# Mutating a nanobody against glutaredoxin

The surface of glutaredoxin that this nanobody covers centres on the target's last helix and the short tail after it. Beside that helix lie hydrophobic side chains from the β-sheet, the end of an earlier helix and the amino terminus, with charged residues around the rim.

Target sequence: MIEIYGIPKEAYHCYGCISAMKLLDDLGIPYTLKPVFKQVGVDIIPDRDMIEELAGRLNSKSLRFVYPQIFINNEHIGGYKELRAIYDY

Starting nanobody (VHH): EVQLVESGGGLVQAGGFLRLSCELRGSIPNIIGMAWFRQAPGKEREFVAGMSKTTAYSEFVKGRFTISRDNAKSTVYLQMSSLKPEDTAIYFCARFARVLIGGIPDIHIYWGRGTQVTVSS

Predicted structure:
């Protein structure tokens, strides 16, 4: 099971998020996007509950993260750089 | 049966060097990458270095550690230099494989048992 905490395309351009999702798509491997922004009416704002979930999983006191943050089988891998380094053997 | 066997850990003084080895015994189909992780007491296991066609290193080891491989020996290495007390941890090697779970593609992580690295001041 693969989980990506990331910025959805509708909110802001996140090269790492887009690249990580494309990499898994090219492998044919499903993942769950956990978007850290949500739509409220016409606005797209940070999803505090999702960001706090991530902070809890990382045992982090800060809510400031670089995105994406990727988990494989509940193991924290890091971002796109780290995912790419375990891909395409 | 599949085993990942780490070796090369031990006690070393700050500023020292170690070379960790991780041999695959058996066969893992569809390996897509290899990595080293570490776990210090009371902390979550964290990524250290990964290797496929590219390499990546965590920020806390940048410039001090080098991941490499010898495919003929089915072995991945972690060359550690300029070691600091903060590097003290159990180091685990990992192999990532593409698998099907219930017909659905996924990534599985094969873990070694770990090797202790202790860096004294």
């Amino acid at each position: 099971m693969i989980e990506i905490y990331g910025i959805p395309k509708e909110a802001y351009h996140c090269y790492g998020c887009i690249s990580a999702m494309k990499l898994l798509d090219d492998l044919g491997i499903p993942y769950t996007l956990k978007p850290v922004f949500k739509q409220v009416g016409v606005d797209i704002i940070p999803d505090r509950d999702m960001i706090e979930e991530l902070a809890g999983r990382l045992n982090s006191k800060s809510l400031r993260f670089v995105y994406p943050q990727i988990f494989i089988n509940n193991e924290h891998i890091g971002g796109y750089k780290e995912l790419r380094a375990i891909y395409d053997y | 049966e599949v085993q990942l066997v780490e070796s090369g850990g031990g006690l070393v003084q700050a500023g020292g060097f170690l070379r960790l080895s991780c041999e695959l015994r058996g066969s893992i189909p569809n390996i897509i990458g290899m990595a080293w992780f570490r776990q210090a007491p009371g902390k979550e296991r964290e990524f250290v270095a990964g290797m496929s066609k590219t390499t990546a290193y965590s920020e806390f080891v940048k410039g001090r550690f080098t991941i490499s491989r010898d495919n003929a020996k089915s072995t991945v290495y972690l060359q550690m230099s300029s070691l600091k007390p903060e590097d003290t941890a159990i180091y685990f090697c990992a192999r990532f494989a593409r698998v099907l779970i219930g017909g659905i593609p996924d990534i599985h992580i094969y873990w070694g048992r770990g090797t202790q690295v202790t860096v004294s001041s």

All structures here are modelled, and every effect comes from a computed assessment of the interface, not from a measurement. Residues are numbered sequentially along each chain, without an antibody numbering scheme.

In the starting design, the binder's CDR2 loop runs along the last helix and tail, from target K81 to Y89. CDR3 reaches over target I2, I29 and I72, while framework residues meet target E75, I77 and E82. Each variant adds one mutation to the incumbent, the best design so far, and is compared with it.

1. I107S shortens a CDR3 isoleucine that rests on target I2, I29 and I72 and hydrogen-bonds through its backbone to target N73. Predicted affinity is about unchanged, and the incumbent stays. Of those contacts, serine keeps only I2. Elsewhere, binder I32 meets target Y89, binder G33 and S52 bond to the backbone of target I86 and D88 respectively, and binder F96 leaves target I77. The gains may offset the lost packing.

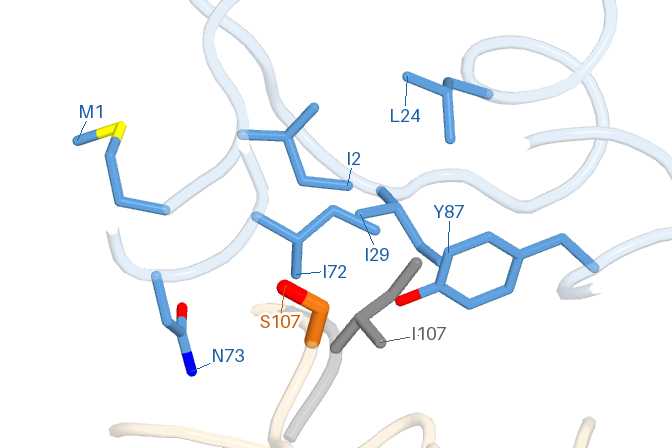
I107S is shown near target I2, I29 and I72, with the old side chain gray, the new one orange and target residues blue. Throughout, dashed lines are the polar contacts of just the one model drawn; the discussion ignores those that don't recur across predictions.

2. G50M puts a long side chain on a CDR2 glycine that only grazes target A85. Predicted affinity falls sharply, so glycine is retained. The variant cannot be placed reliably on the target. A plausible reading is that the helix passes too close to leave room for methionine.

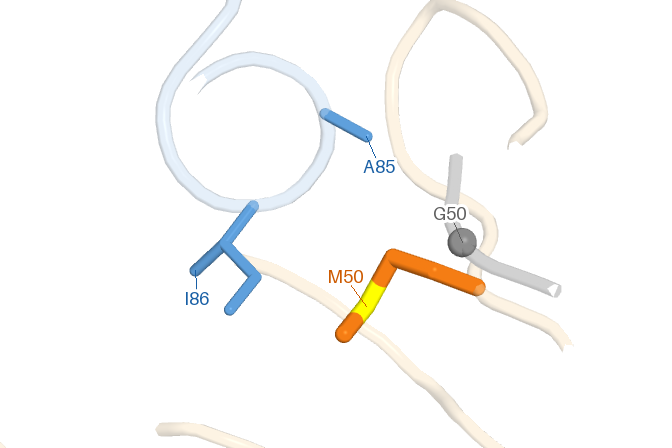
G50M is shown with target A85 and I86.

3. R98L replaces a CDR3 arginine that lies against target L27 and hydrogen-bonds to its backbone. Predicted affinity holds about level, and the mutation is not carried forward. Leucine settles against target I29, and binder K53 gains a backbone hydrogen bond with target D88. The arginine's charge and hydrogen bond seem dispensable when a hydrophobic side chain can reach this patch instead.

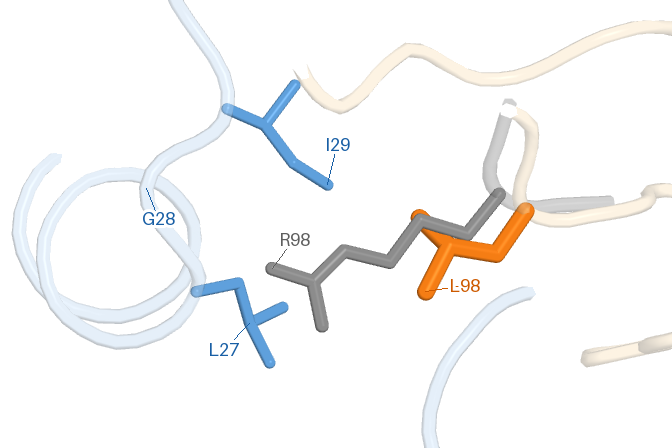
R98L appears beside target L27, G28 and I29.

4. P105E exchanges the CDR3 proline covering target G28 and I29 for glutamate. This is predicted to impair binding severely, and the proline stays. No dependable model of the complex emerges. Proline restricts the backbone and may hold the loop in shape, whereas glutamate would bring flexibility and charge to a largely nonpolar spot.

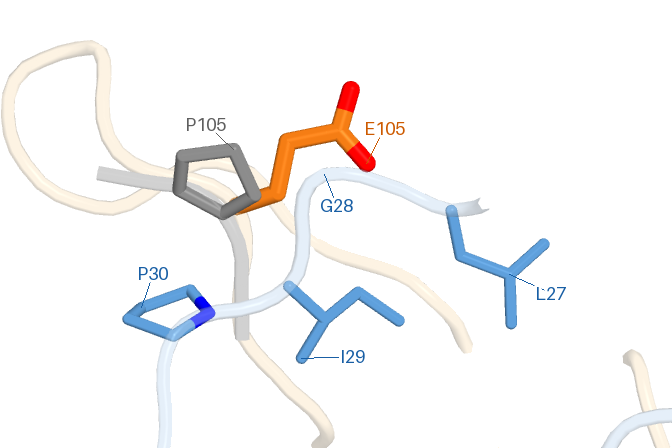
P105E is shown against the target stretch from L27 to P30.

5. I107L swaps the CDR3 isoleucine on target I2, I29 and I72 for its isomer. Predicted affinity falls, leaving the incumbent in place. The binder's position is too uncertain to read contacts from. Since serine is tolerated here, a simple need for hydrophobic bulk cannot be the reason; leucine's different branching may fit poorly.

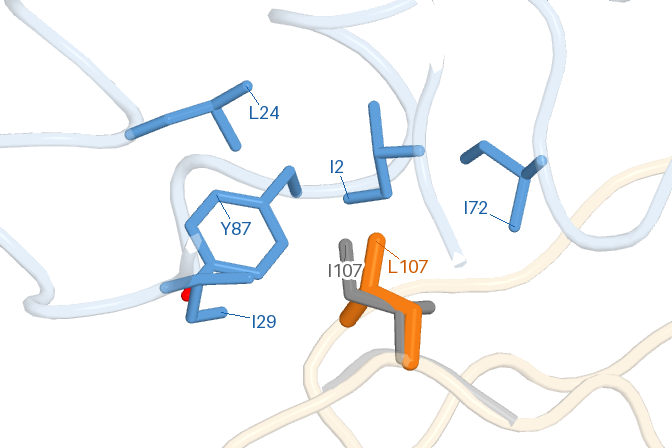
I107L is shown among target I2, L24, I29, I72 and Y87.

6. M51F introduces an aromatic ring at a CDR2 position whose backbone hydrogen-bonds to that of target A85. The result is a large fall in predicted affinity, and methionine is kept. The model finds no convincing arrangement for the pair. Although the original contact uses only the backbone, a rigid ring could disturb the loop that presents it.

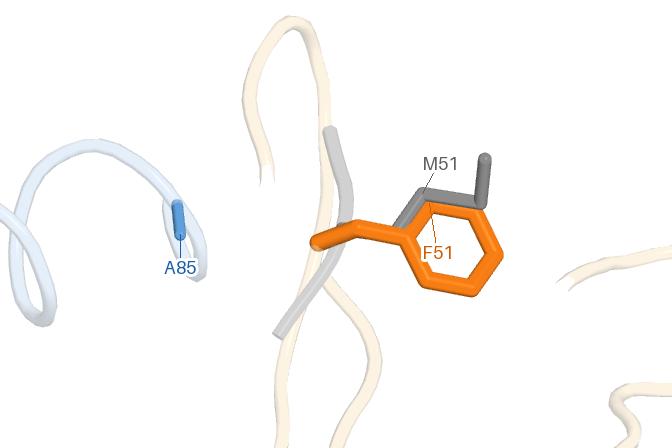
M51F appears with target A85.

7. Y57M removes the ring from a CDR2 tyrosine whose backbone hydrogen-bonds to target K81. The mutation is predicted to impair binding and is dropped. There is no trustworthy structure to inspect, and the original contact does not explain the loss, since methionine offers the same backbone. The ring may support the nanobody's own structure.

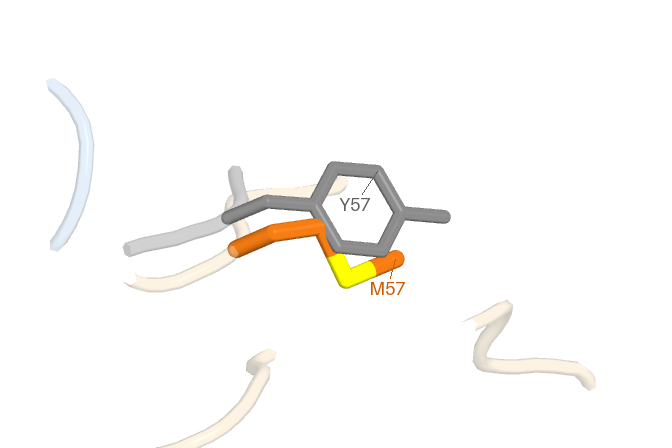
Y57M is shown with no target residue near enough to be drawn.

8. S52R enlarges a CDR2 serine that hydrogen-bonds to the backbone of target R84, A85 and Y87 and nestles against target Y87 and Y89. Predicted affinity falls steeply, so serine remains. The variant has no well-defined placement. A helix ends with unpaired carbonyl groups that a small hydroxyl can approach closely, and arginine is probably too long to sit in the same place.

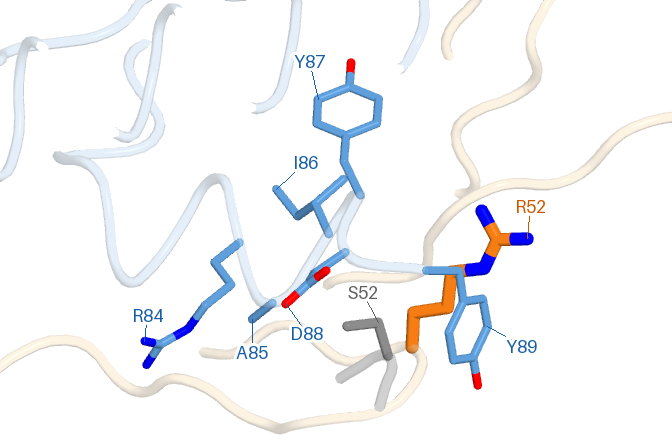
S52R is shown beside target residues R84 through Y89.

9. A56I adds branched bulk to a CDR2 alanine touching target K81. It is predicted to impair binding, and the incumbent stands. The modelled complex is unreliable, so crowding against the helix is a likely cause that cannot be seen directly.

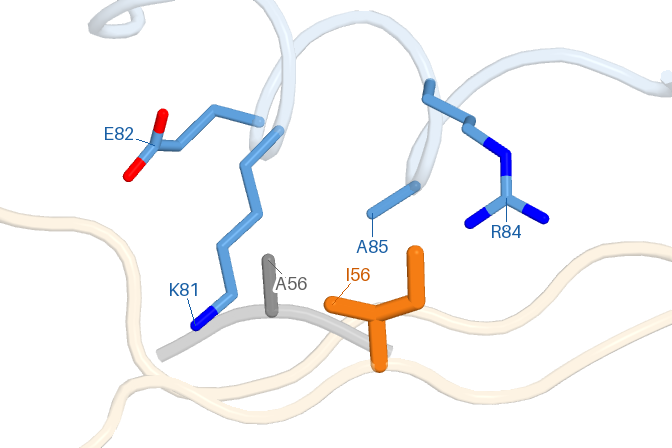
A56I appears with target K81, E82, R84 and A85.

10. R98A trims the CDR3 arginine that contacts target L27 to a methyl group. Predicted affinity falls, and arginine stays. No new contacts can be assigned with confidence. Read alongside the tolerated leucine, the result suggests that this position needs enough side chain to reach the target, with or without a charge.

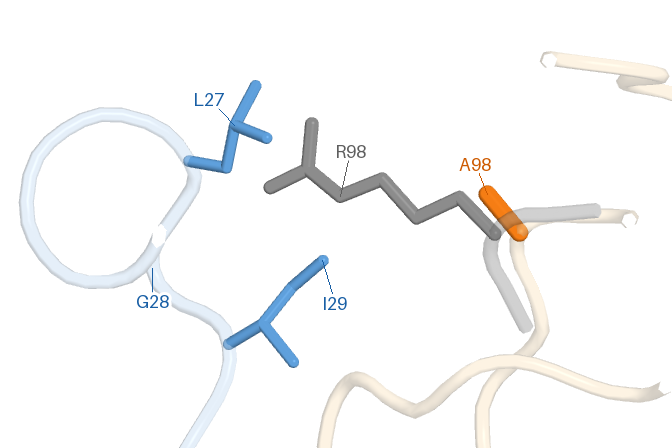
R98A is shown next to target L27, G28 and I29.

11. I32R changes a CDR1 isoleucine that only brushes target residues I86 through Y89. Predicted affinity rises, and this variant becomes the incumbent. Arginine lies against target Y87 and Y89. Binder G33 and S52 gain hydrogen bonds to the backbone of target I86 and D88 respectively, and binder A56 meets target E82. Binder E59 loses its salt bridge to target K81, and binder F96 its contact with target I77. Arginine's long chain and flat, positive tip suit aromatic rings, and may seat the binder better on the tail.

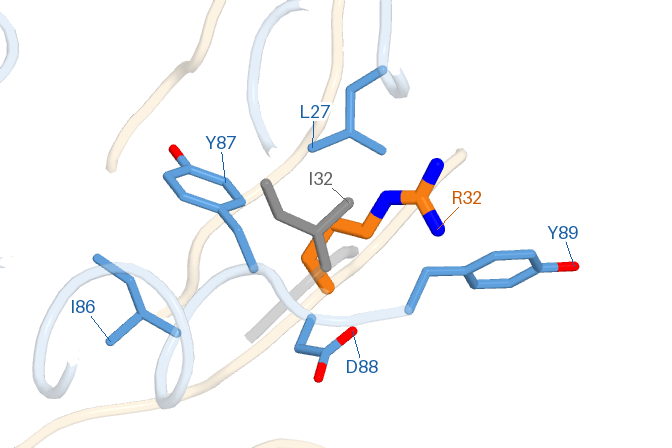
I32R is shown with target L27 and residues I86 through Y89.

12. M34W places tryptophan at a CDR1 methionine in marginal contact with target I86. The mutation is predicted to improve binding and joins I32R in the incumbent. Tryptophan itself only skims target A85 and I86, so direct contacts do not explain the gain. It may fill space within the nanobody and steady the binding loops.

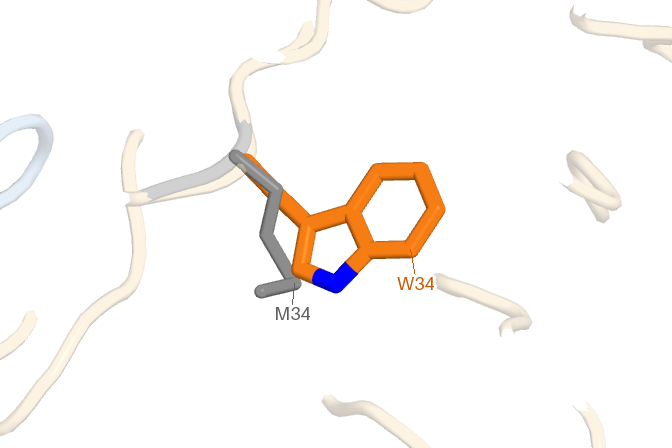
M34W is shown without target residues, as none is close enough to be drawn.

13. I104Y substitutes tyrosine for the CDR3 isoleucine resting on target P30. With this change predicted affinity falls, and isoleucine is retained. Tyrosine makes no consistent contact with the target. Aromatic rings often pair well with proline, but this loop's geometry seems to suit the more compact side chain.

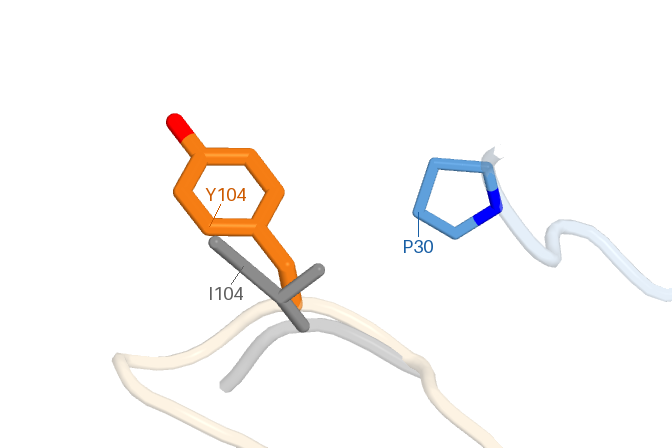
I104Y appears beside target P30.

14. S52M alters the CDR2 serine that now bonds to the backbone of target R84, A85 and D88 and touches target Y89. Predicted affinity falls far below the incumbent's, and the variant is set aside. Its position on the target is unresolved. Because neutral methionine fares like arginine, added size and the missing hydroxyl are likelier causes than charge.

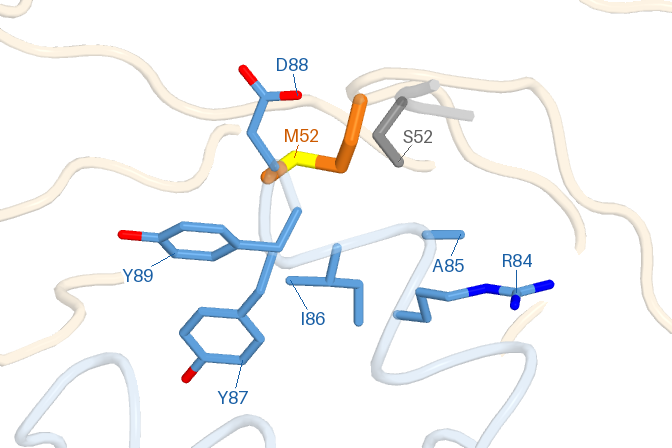
S52M is shown along the target segment from R84 to Y89.

15. G50I puts a branched side chain on the CDR2 glycine that lightly touches target A85 and I86. It is predicted to impair binding greatly, so glycine stays. Isoleucine presses on target E82, A85 and I86, but binder M51 and S52 lose their backbone hydrogen bonds with target A85, and S52 also loses its bond to target R84. The side chain appears to wedge CDR2 off the helix, which would also account for G50M. New packing can cost more than it brings.

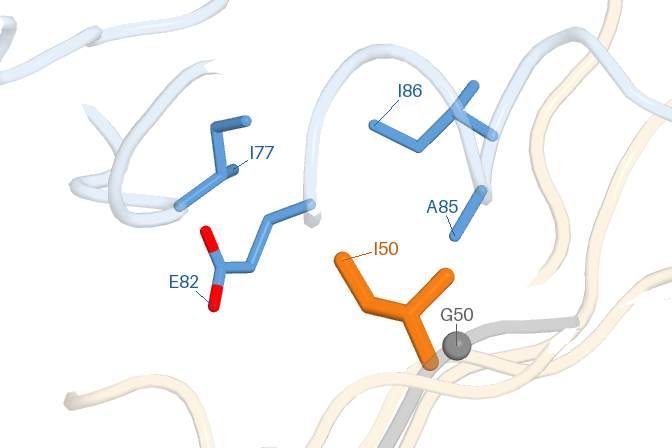
G50I is shown among target I77, E82, A85 and I86.

16. D106T replaces a CDR3 aspartate that hydrogen-bonds to the backbone of target M1. Predicted affinity rises, and the incumbent takes on this mutation too. Threonine makes only glancing contact with target M1, I2 and I29, but binder F96 regains target I77 and binder I109 now leans on target E75. Removing a charge beside the hydrophobic patch may let the rest of CDR3 settle more closely.

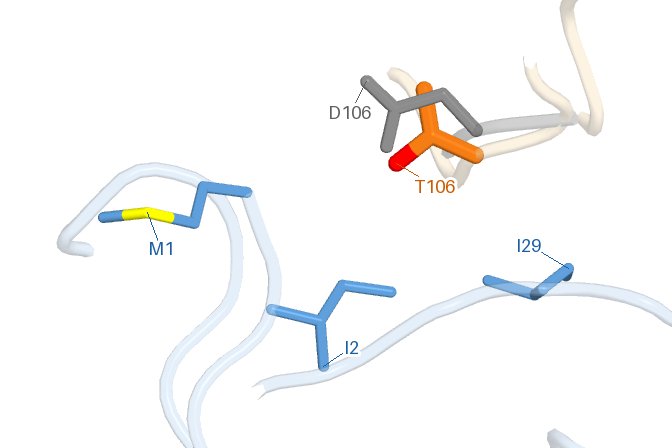
D106T appears with target M1, I2 and I29.

17. A56G removes the methyl group of the CDR2 alanine, which now sits against target E82. The change is predicted to impair binding and is not kept. Glycine loses that contact and scarcely reaches target A85. With isoleucine also disfavored, alanine seems to offer enough bulk to touch the helix without crowding it.

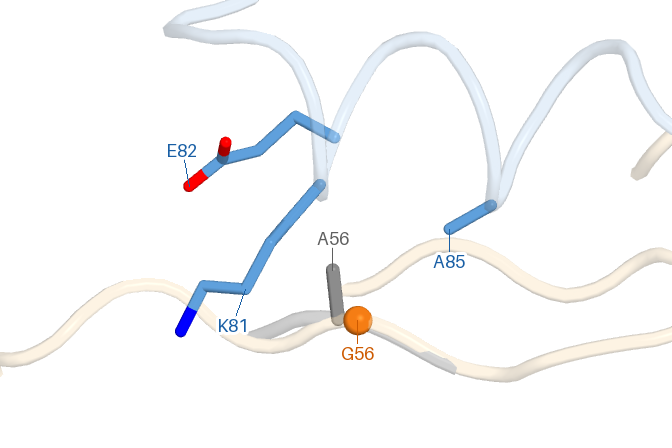
A56G is shown near target K81, E82 and A85.

18. K53H changes a CDR2 lysine that lies along target D88 and Y89 and shares a backbone hydrogen bond with D88. Predicted affinity is essentially the same, so the incumbent stands. Histidine still touches both target residues but bonds to the backbone of Y89 instead. Binder T54 gains contact with target R84, while binder R32 loses target Y89, and these exchanges appear to cancel.

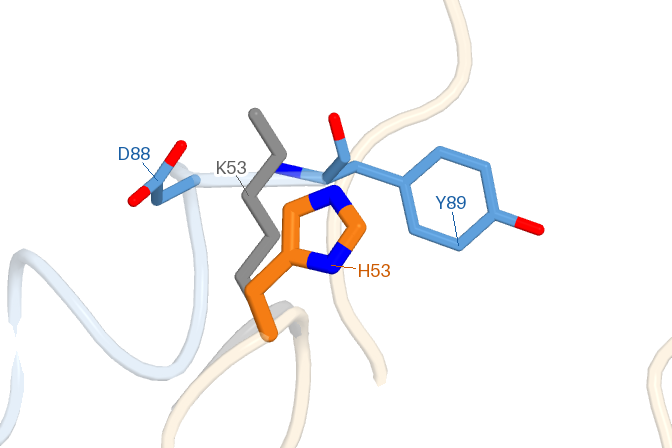
K53H is shown beside target D88 and Y89.

The best design overall carries I32R, M34W and D106T. Its predicted affinity is far above that of the start, although the modelled interface is only moderately confident.

Final nanobody: EVQLVESGGGLVQAGGFLRLSCELRGSIPNIRGWAWFRQAPGKEREFVAGMSKTTAYSEFVKGRFTISRDNAKSTVYLQMSSLKPEDTAIYFCARFARVLIGGIPTIHIYWGRGTQVTVSS

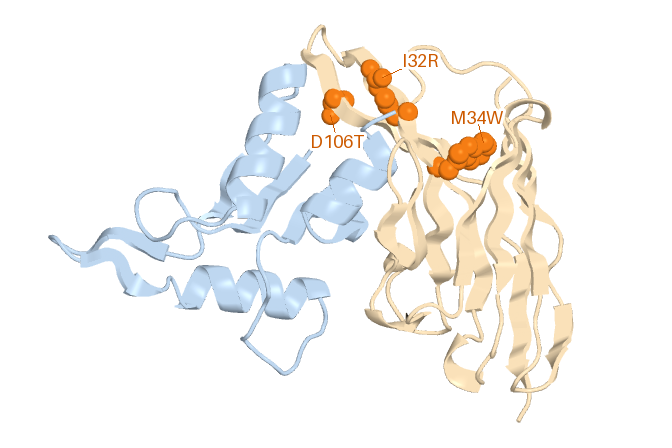
The whole final complex is shown with the target pale blue, the binder pale orange and the side chains changed by I32R, M34W and D106T as orange spheres.

The predictions favor a binder that fits closely against the backbone of the target's last helix and tail. Binder G33, M51, S52 and K53 supply hydrogen bonds there, to target R84, A85, I86 and D88. That close approach appears to need small side chains in CDR2: glycine at 50, serine at 52 and alanine at 56. In CDR1, arginine is favored at 32, where it lies against target Y87 and Y89 and, in the final model, hydrogen-bonds to Y87. Tryptophan is favored at 34, perhaps indirectly.

Over the neighboring patch, the predictions favor a largely nonpolar CDR3, with F96 on target I77 and I86, I104 on target P30 and P105 on target I29. Binder position 106 prefers threonine to aspartate, and 98 accepts arginine or leucine. Serine is tolerated in place of isoleucine at 107, as is histidine at 53 in CDR2. Framework F37, R45, F47 and W111 keep their contacts, including the salt bridge from R45 to target E75, but no variant tests them.

The binder changes most strongly disfavored are bulk at 50 or 52, phenylalanine at 51 and glutamate in place of P105. The predictions also argue against isoleucine or glycine at 56, methionine at 57, alanine at 98, tyrosine at 104 and leucine at 107.